Client: The target is the tRNA threonylcarbamoyladenosine biosynthesis protein TsaE from an Omnitrophica bacterium.

Target sequence: MIFVSHSERQTRMLAKKIAALLKLGDIICLTGDLGSGKTVFTKGIAWGLGIAPEKIVSPTFVLLRQYEQSRIPLFHFDLYRVAHSRQISEVGYEEYMFDAGVTVVEWAERLGVLMPESYLKISLRIVSDKSRALTFTARGNRYSALLRQLHAIIKP

Starting binder sequence: MTPEEELMRWLREKEKALDILRVTELKSAGPFRTFKVEYRYKDDPSKVRSVKMVVNIDLLREALRQ

Co-folded model of the target and the binder:
Amino acid sequence: MIFVSHSERQTRMLAKKIAALLKLGDIICLTGDLGSGKTVFTKGIAWGLGIAPEKIVSPTFVLLRQYEQSRIPLFHFDLYRVAHSRQISEVGYEEYMFDAGVTVVEWAERLGVLMPESYLKISLRIVSDKSRALTFTARGNRYSALLRQLHAIIKP
Amino acid sequence: MTPEEELMRWLREKEKALDILRVTELKSAGPFRTFKVEYRYKDDPSKVRSVKMVVNIDLLREALRQ
């Protein structure tokens, strides 16, 4: 599925709608170049879970933020500064992923061998100054079902 | 400065809309430190909030030297 966003607001609103469909254990993997809107998308997910979007920041030294005061706990990974997946293993990432809440991973390609068996992947591509193309790829039955629900919501 | 004080200093400088109330280190694994950060918005002071962060302390210290 491909969605073309024409603003940061549209990207946040789409992500907010997706967040309404999320369940414990859901994993969202974000890929795309710097400035493609990964953090804007993460803010929309957080917003849909009851976290004000302006609270989502990704300074280079923060690997993970855990938000416990949302409808479902949110685990936000930003792997921009991760050189090797061993660094992720060292923090015991399993505690923060898999059935503990909703996980959003920015720069998810840096997971390498730690990539989960199933996830919803969103690749963000810069189309123009204000426009981004979001390409959705489901891996696993849960995320294929999630994409079908999302397609039904977005289409009208 | 302790790692808690280092993170608190950075947050107070960068998060101008927040009062950073307390930073508590929960665990460490090499350069990675896990903190609980208690804070509130300056325009909503009645509600205390918290967030947990895993921080690469070496990169935080590099950022503070700026």

Every structure and binding outcome we discuss is a computational prediction, not a measurement.

Say what K27I+V55L+L60Y does to the interaction with the target.

Consultant: It is predicted to loosen the interaction. In the parent sequence, binder Val55 in the third strand and Leu60 in the second helix both rest against target Phe61, while binder Lys27 grazes target Glu95 and Tyr96. The variant has no reliable bound structure. Larger side chains may crowd Phe61, but the replacements cannot be judged separately.

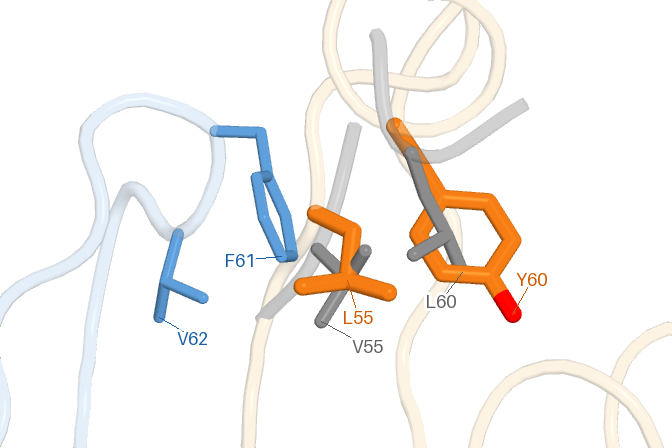
V55L and L60Y are shown near target Phe61 and Val62, with old side chains gray, new ones orange and target residues blue. Here and below, any dashes link polar atoms that lie close in one sampled model; the text counts only contacts that most of the models share.

Client: Does R49L+V51L+V55P+L60V make this a weaker binder?

Consultant: Yes, weaker by prediction. Binder Arg49 and Val51 originally lie by target Gln69 and Tyr67, and the variant cannot be placed with confidence. Proline is a plausible culprit: it lacks a backbone NH and could distort the third strand between binder Val54 and Asn56, both of which hydrogen-bond to the target's backbone.

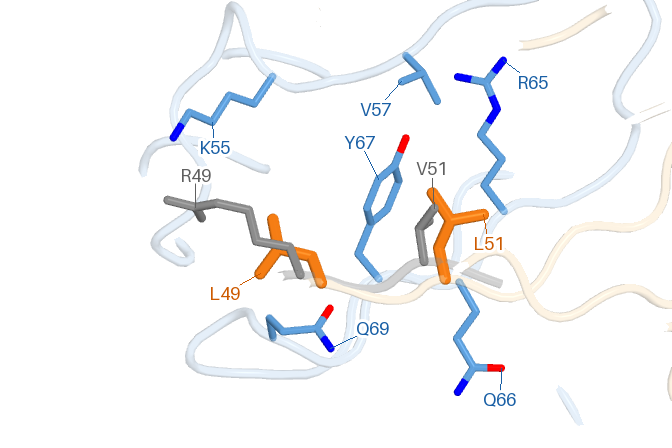
V51L and R49L are shown with target residues including Arg65, Tyr67 and Gln69.

Client: Does F32A+V54F+L59Q leave binding intact?

Consultant: No, it is expected to impair binding. Binder Phe32, in the second strand, covers target Leu63, Gln87 and Val91. Binder Val54 meets target Leu63 and Leu64, and binder Leu59 meets target Phe61 and Arg81. The variant's position is uncertain, though stripping two hydrophobic side chains while enlarging a third could spoil the fit.

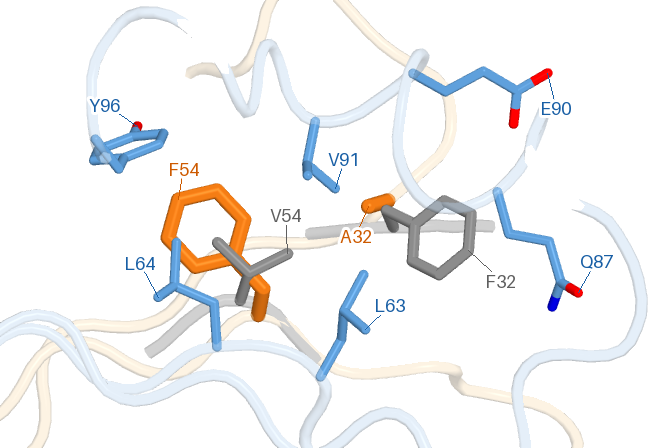
V54F and F32A are shown near target Leu63, Leu64, Gln87 and Val91.

Client: If the parent sequence acquires F32L+V51S+M53V+L60R, which direction would binding move?

Consultant: Downward, most likely, and no dependable complex emerges. Binder Phe32, Val51 and Met53 all shrink, the last from a position against target Val62 and Arg65. Binder Arg60 also brings a charge to where leucine meets target Phe61. Lost nonpolar contact is a reasonable inference for the set as a whole.

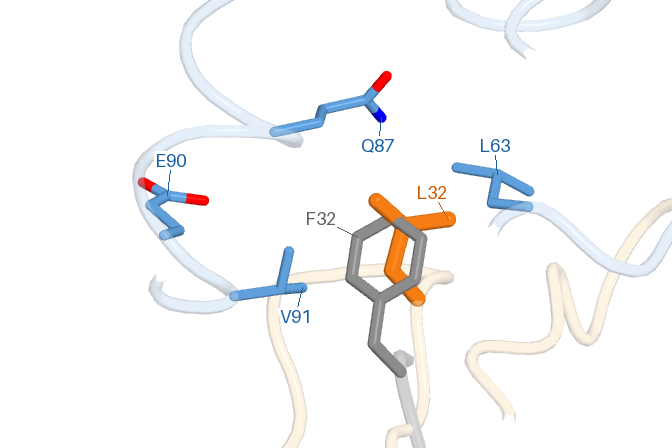
F32L is shown with target Leu63, Gln87, Glu90 and Val91.

Client: Assuming the E62I variant were built, would it beat the parent sequence at binding?

Consultant: Probably not; they are predicted to be about even. Binder Glu62, in the second helix, only brushes target Arg81, and isoleucine finds no lasting partner. So marginal a contact apparently costs little to lose.

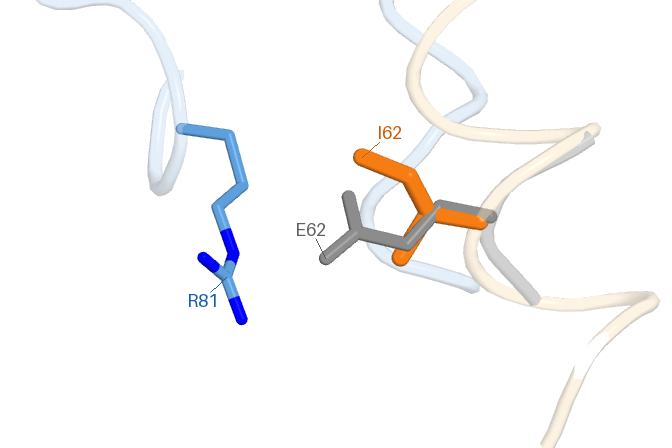
E62I is shown beside target Arg81.

Client: Does Y41A bring about stronger binding than that of the parent sequence?

Consultant: Yes, stronger binding is predicted, and this variant becomes the parent sequence. Binder Tyr41, in the second strand, leans on target Lys55. Alanine gives up that contact, but binder Asp43 gains a salt bridge to the same lysine. Removing the ring may let the opposite charges approach each other.

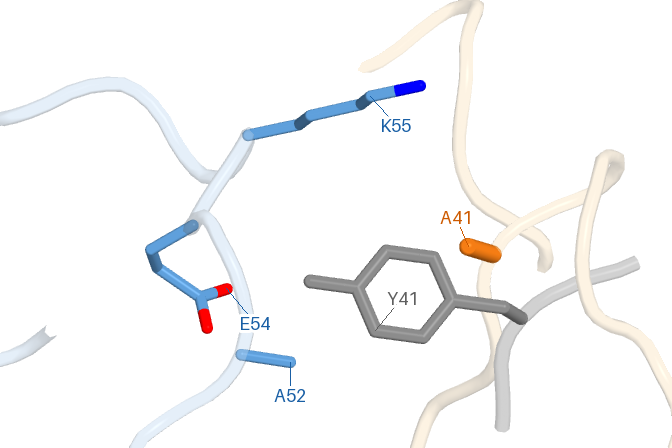
Y41A is shown with target Ala52, Glu54 and Lys55.

Client: Say what L11M+E15F+M53F does to the interaction.

Consultant: It loosens the modelled interaction greatly, leaving no trustworthy bound arrangement. In the parent sequence, binder Glu15 reaches from a loop to hydrogen-bond with the backbone of target Ile56 and Val57, which a phenylalanine side chain cannot do. Binder Met53 touches target Ile56, Val62 and Arg65, and binder Leu11 skims Ile56. Lost hydrogen bonds and crowding around Ile56 could both contribute.

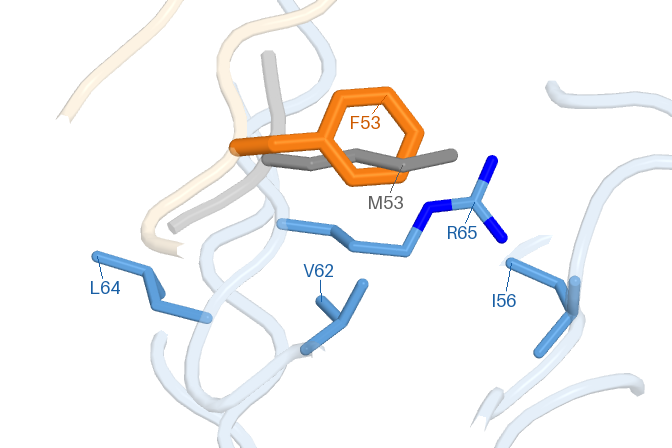
M53F is shown among target Ile56, Val62, Leu64 and Arg65.

Client: Does A41F make this a weaker binder?

Consultant: Yes, far weaker in the prediction. Binder Ala41 has no steady partner, yet with phenylalanine the whole complex becomes uncertain. Since tyrosine also fares worse than alanine here, an aromatic ring seems unwelcome beside target Lys55.

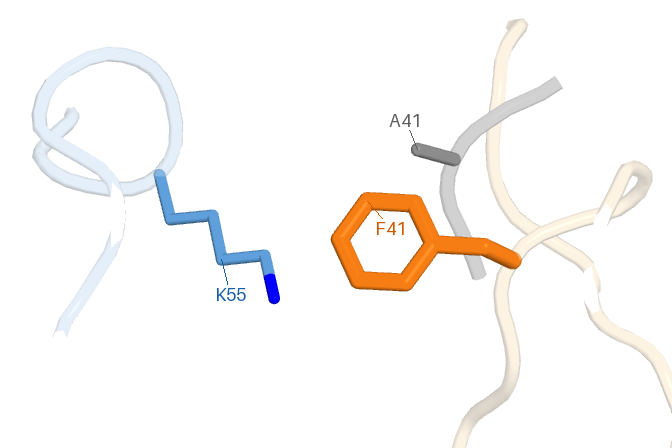
A41F is shown next to target Lys55.

Client: Does L7P+A17G+K27R+K52R leave binding intact?

Consultant: No, computed binding suffers. Binder Pro7, in the first helix, loses leucine's contact with target Phe61, and binder Gly17 loses alanine's with target Lys55. Binder Arg52 keeps its backbone bond to target Gln66 but drops the salt bridge to target Glu68, and binder Glu15 lets go of target Ile56 and Val57. Binder Arg27 gains a salt bridge to target Glu95 and a hydrogen bond to the backbone of target Val91, but the losses appear to outweigh the gains.

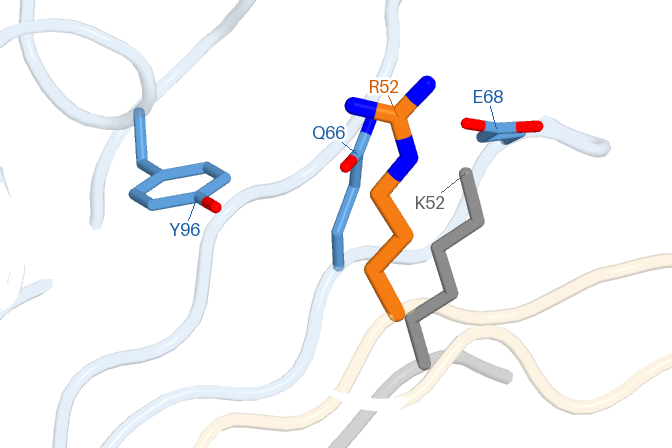
K52R is shown with target Gln66, Glu68 and Tyr96.

Client: If the parent sequence acquires Y39F+N56D+L60R, which direction would binding move?

Consultant: Sharply downward, most likely, with no credible placement on the target. Binder Tyr39 touches target Ile56 and hydrogen-bonds to target Glu54, and phenylalanine lacks its hydroxyl. Binder Asn56 and Leu60 both engage target Phe61, through backbone and side chain respectively. New charges around that ring may be costly, though no replacement is isolated.

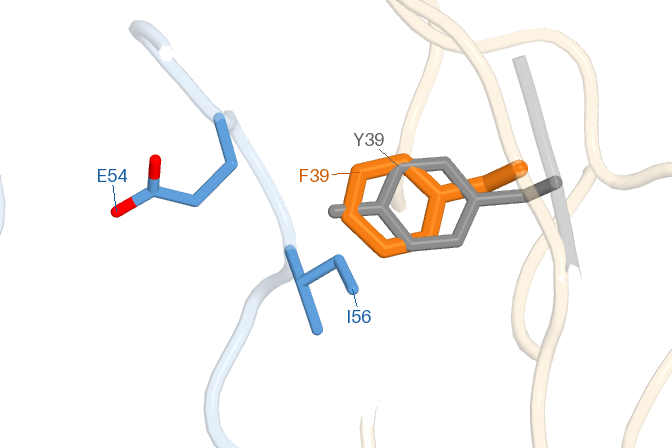
Y39F is shown with target Glu54 and Ile56.

Client: Assuming the A29K+S50Y+V54L variant were built, would it beat the parent sequence at binding?

Consultant: Most likely, yes, so it becomes the parent sequence. Binder Lys29, in the first strand, hydrogen-bonds to the backbone of target Glu90, a residue alanine hardly reaches. Binder Tyr50 keeps serine's bond to target Gln69, lies against that residue and target Glu68, and hydrogen-bonds to Glu68. Binder Leu54 preserves the pairing with target Leu63 and Leu64 while extending to target Val91, and binder Lys27 gains a salt bridge to target Glu95.

Longer reach with the strand pairing intact may explain the result. It comes despite binder Phe32 slipping from target Leu63 and Gln87, and binder Tyr39 losing its bond to target Glu54.

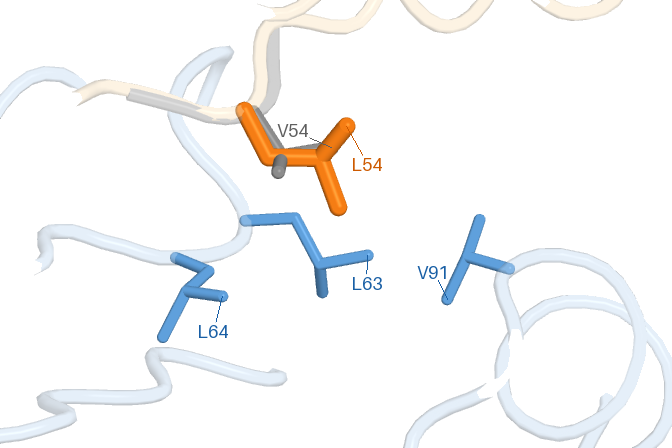
V54L is shown with target Leu63, Leu64 and Val91.

Client: Does A17E+R49Q+V51I+M53L bring about stronger binding than that of the parent sequence?

Consultant: Yes, the prediction is stronger binding, and this variant is the new parent sequence. In the third strand, binder Ile51 retains target Tyr67 and binder Leu53 retains target Val62, while both trade contact with target Ile56 for target Arg65. Their nonpolar side chains may suit the carbon stretch of that arginine. Binder Glu17 has no steady partner and Gln49 only grazes target Gln69, but credit belongs to the set.

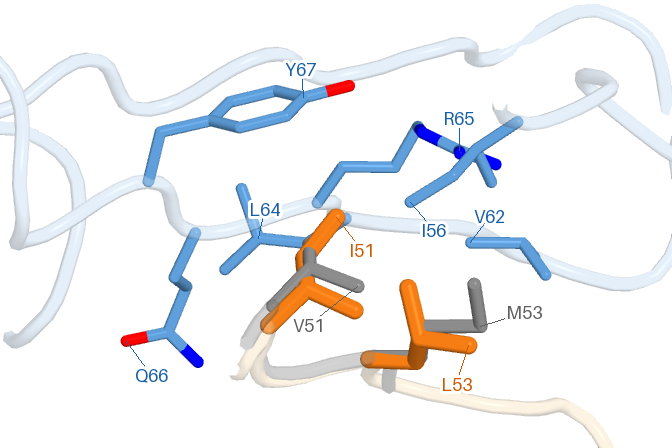
V51I and M53L are shown with target residues including Ile56, Val62, Arg65 and Tyr67.

Client: Say what F32Y does to the interaction.

Consultant: Nothing notable; the predicted interaction holds, and the parent sequence stays. There, binder Phe32 again covers target Leu63, Gln87 and Val91. Tyrosine keeps Val91 and hydrogen-bonds to Gln87 but leaves Leu63, while a salt bridge from binder Glu62 to target Arg81 disappears. The changes seem to cancel.

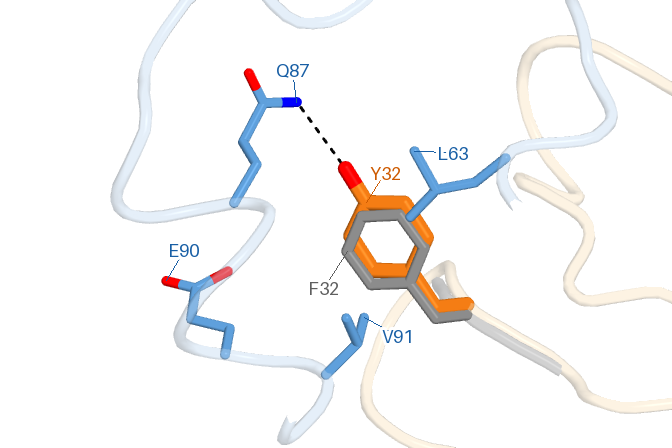
F32Y is shown with target Leu63, Gln87, Glu90 and Val91.

Client: Does A41F make the current parent sequence a weaker binder?

Consultant: Yes, it is modelled as weaker. Binder Phe41 presses against target Lys55, which alanine scarcely touches. That added contact does not explain the decline, but the result agrees with the earlier preference for alanine over a ring.

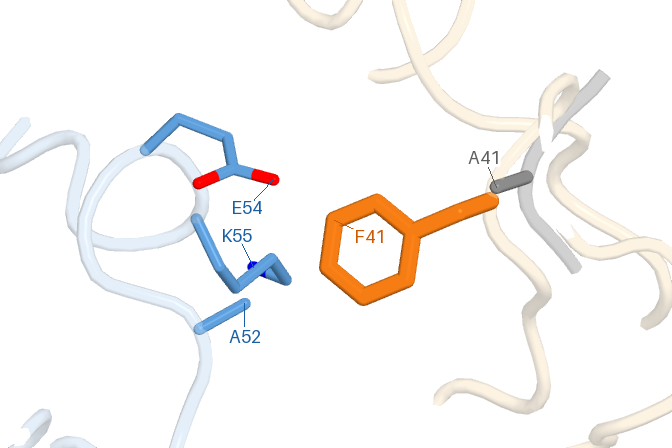
A41F is shown with target Ala52, Glu54 and Lys55.

Client: Does W10Y+F32Y+A41F leave binding intact?

Consultant: No, it impairs predicted binding. Binder Trp10, in the first helix, spans target Val57, Pro59 and Phe61, and the smaller tyrosine misses Val57. Binder Tyr32 keeps only target Val91, while binder Phe41 again meets target Lys55. A41F is unfavorable alone, so this variant does not establish a cost for W10Y.

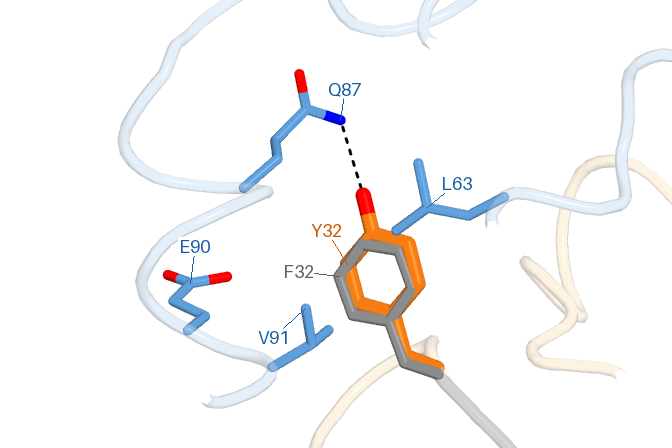
F32Y is shown near target Leu63, Gln87 and Val91.

Client: If the parent sequence acquires L18I+F32D+Q49L, which direction would binding move?

Consultant: A long way downward, most likely. Binder Ile18 keeps leucine's contacts with target Lys55 and Ile56, and binder Leu49 stays marginal by target Gln69. Binder Asp32, however, loses target Leu63 and Gln87, and binder Lys29 loses its bond to target Glu90. The main suspect is the aspartate, a short, negative side chain beside nonpolar target Val91 and near acidic Glu90.

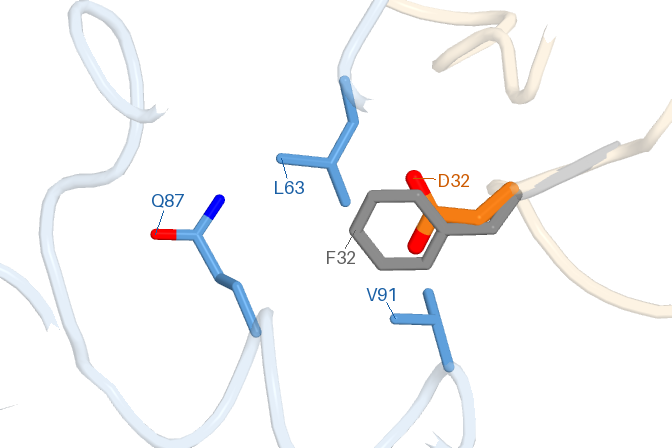
F32D is shown with target Leu63, Gln87 and Val91.

Client: Assuming the K52G variant were built, would it beat the parent sequence at binding?

Consultant: Probably not; it is predicted to fall far short. Binder Gly52 keeps the backbone bond to target Gln66 but loses lysine's side-chain contact there and its salt bridge to target Glu68. Binder Tyr50 also releases Glu68, and binder Leu53 releases target Val62. Glycine's flexibility may unsettle the strand, compounding the lost charge.

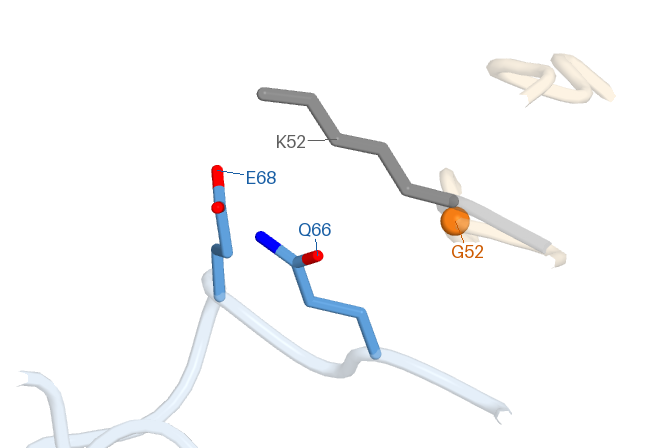
K52G is shown with target Gln66 and Glu68.

Client: Which design comes out best overall?

Consultant: The last parent sequence, carrying A17E+A29K+Y41A+R49Q+S50Y+V51I+M53L+V54L. Its interface is confidently modelled, and it is predicted to bind far better than the starting design.

Final binder sequence: MTPEEELMRWLREKEKELDILRVTELKSKGPFRTFKVEYRAKDDPSKVQYIKLLVNIDLLREALRQ

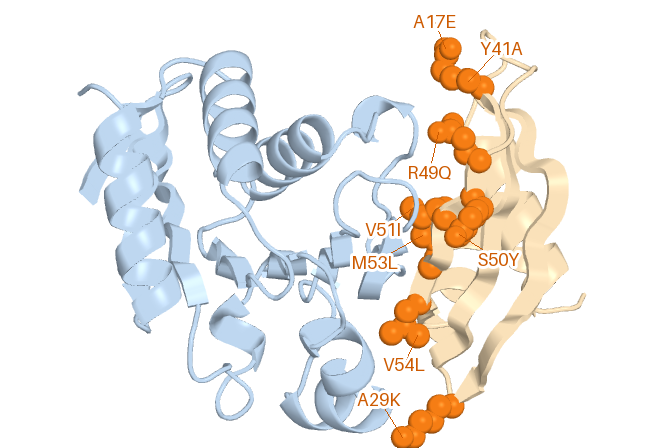
The final complex is shown with the target pale blue, the binder pale orange and side chains that differ from the start as orange spheres.

Client: What does this target want from a binder?

Consultant: The predictions favor a strand that pairs with the target's backbone, using binder positions 52, 54 and 56 against target Gln66, Leu63, Leu64 and Phe61. Along it, they favor aliphatic side chains: binder Ile51, Leu53 and Leu54 cover target Tyr67, Arg65, Val62 and Val91. Target Phe61 sits in a nonpolar cradle of binder Leu7, Trp10, Val55, Leu59, Leu60 and Ala63, and binder position 32 suits phenylalanine or tyrosine over target Val91.

Around that core, the favored design sets binder Lys52 and Tyr50 against target Glu68, binder Lys27 and Lys29 toward target Glu95 and Glu90, and binder Glu15 against the backbone of target Val57.

The clearest things to avoid in the binder are an aromatic ring at 41 and glycine at 52. Prolines at 7 or 55, aspartate at 32 and charges beside target Phe61 also look unfavorable, though that evidence comes only from combined replacements.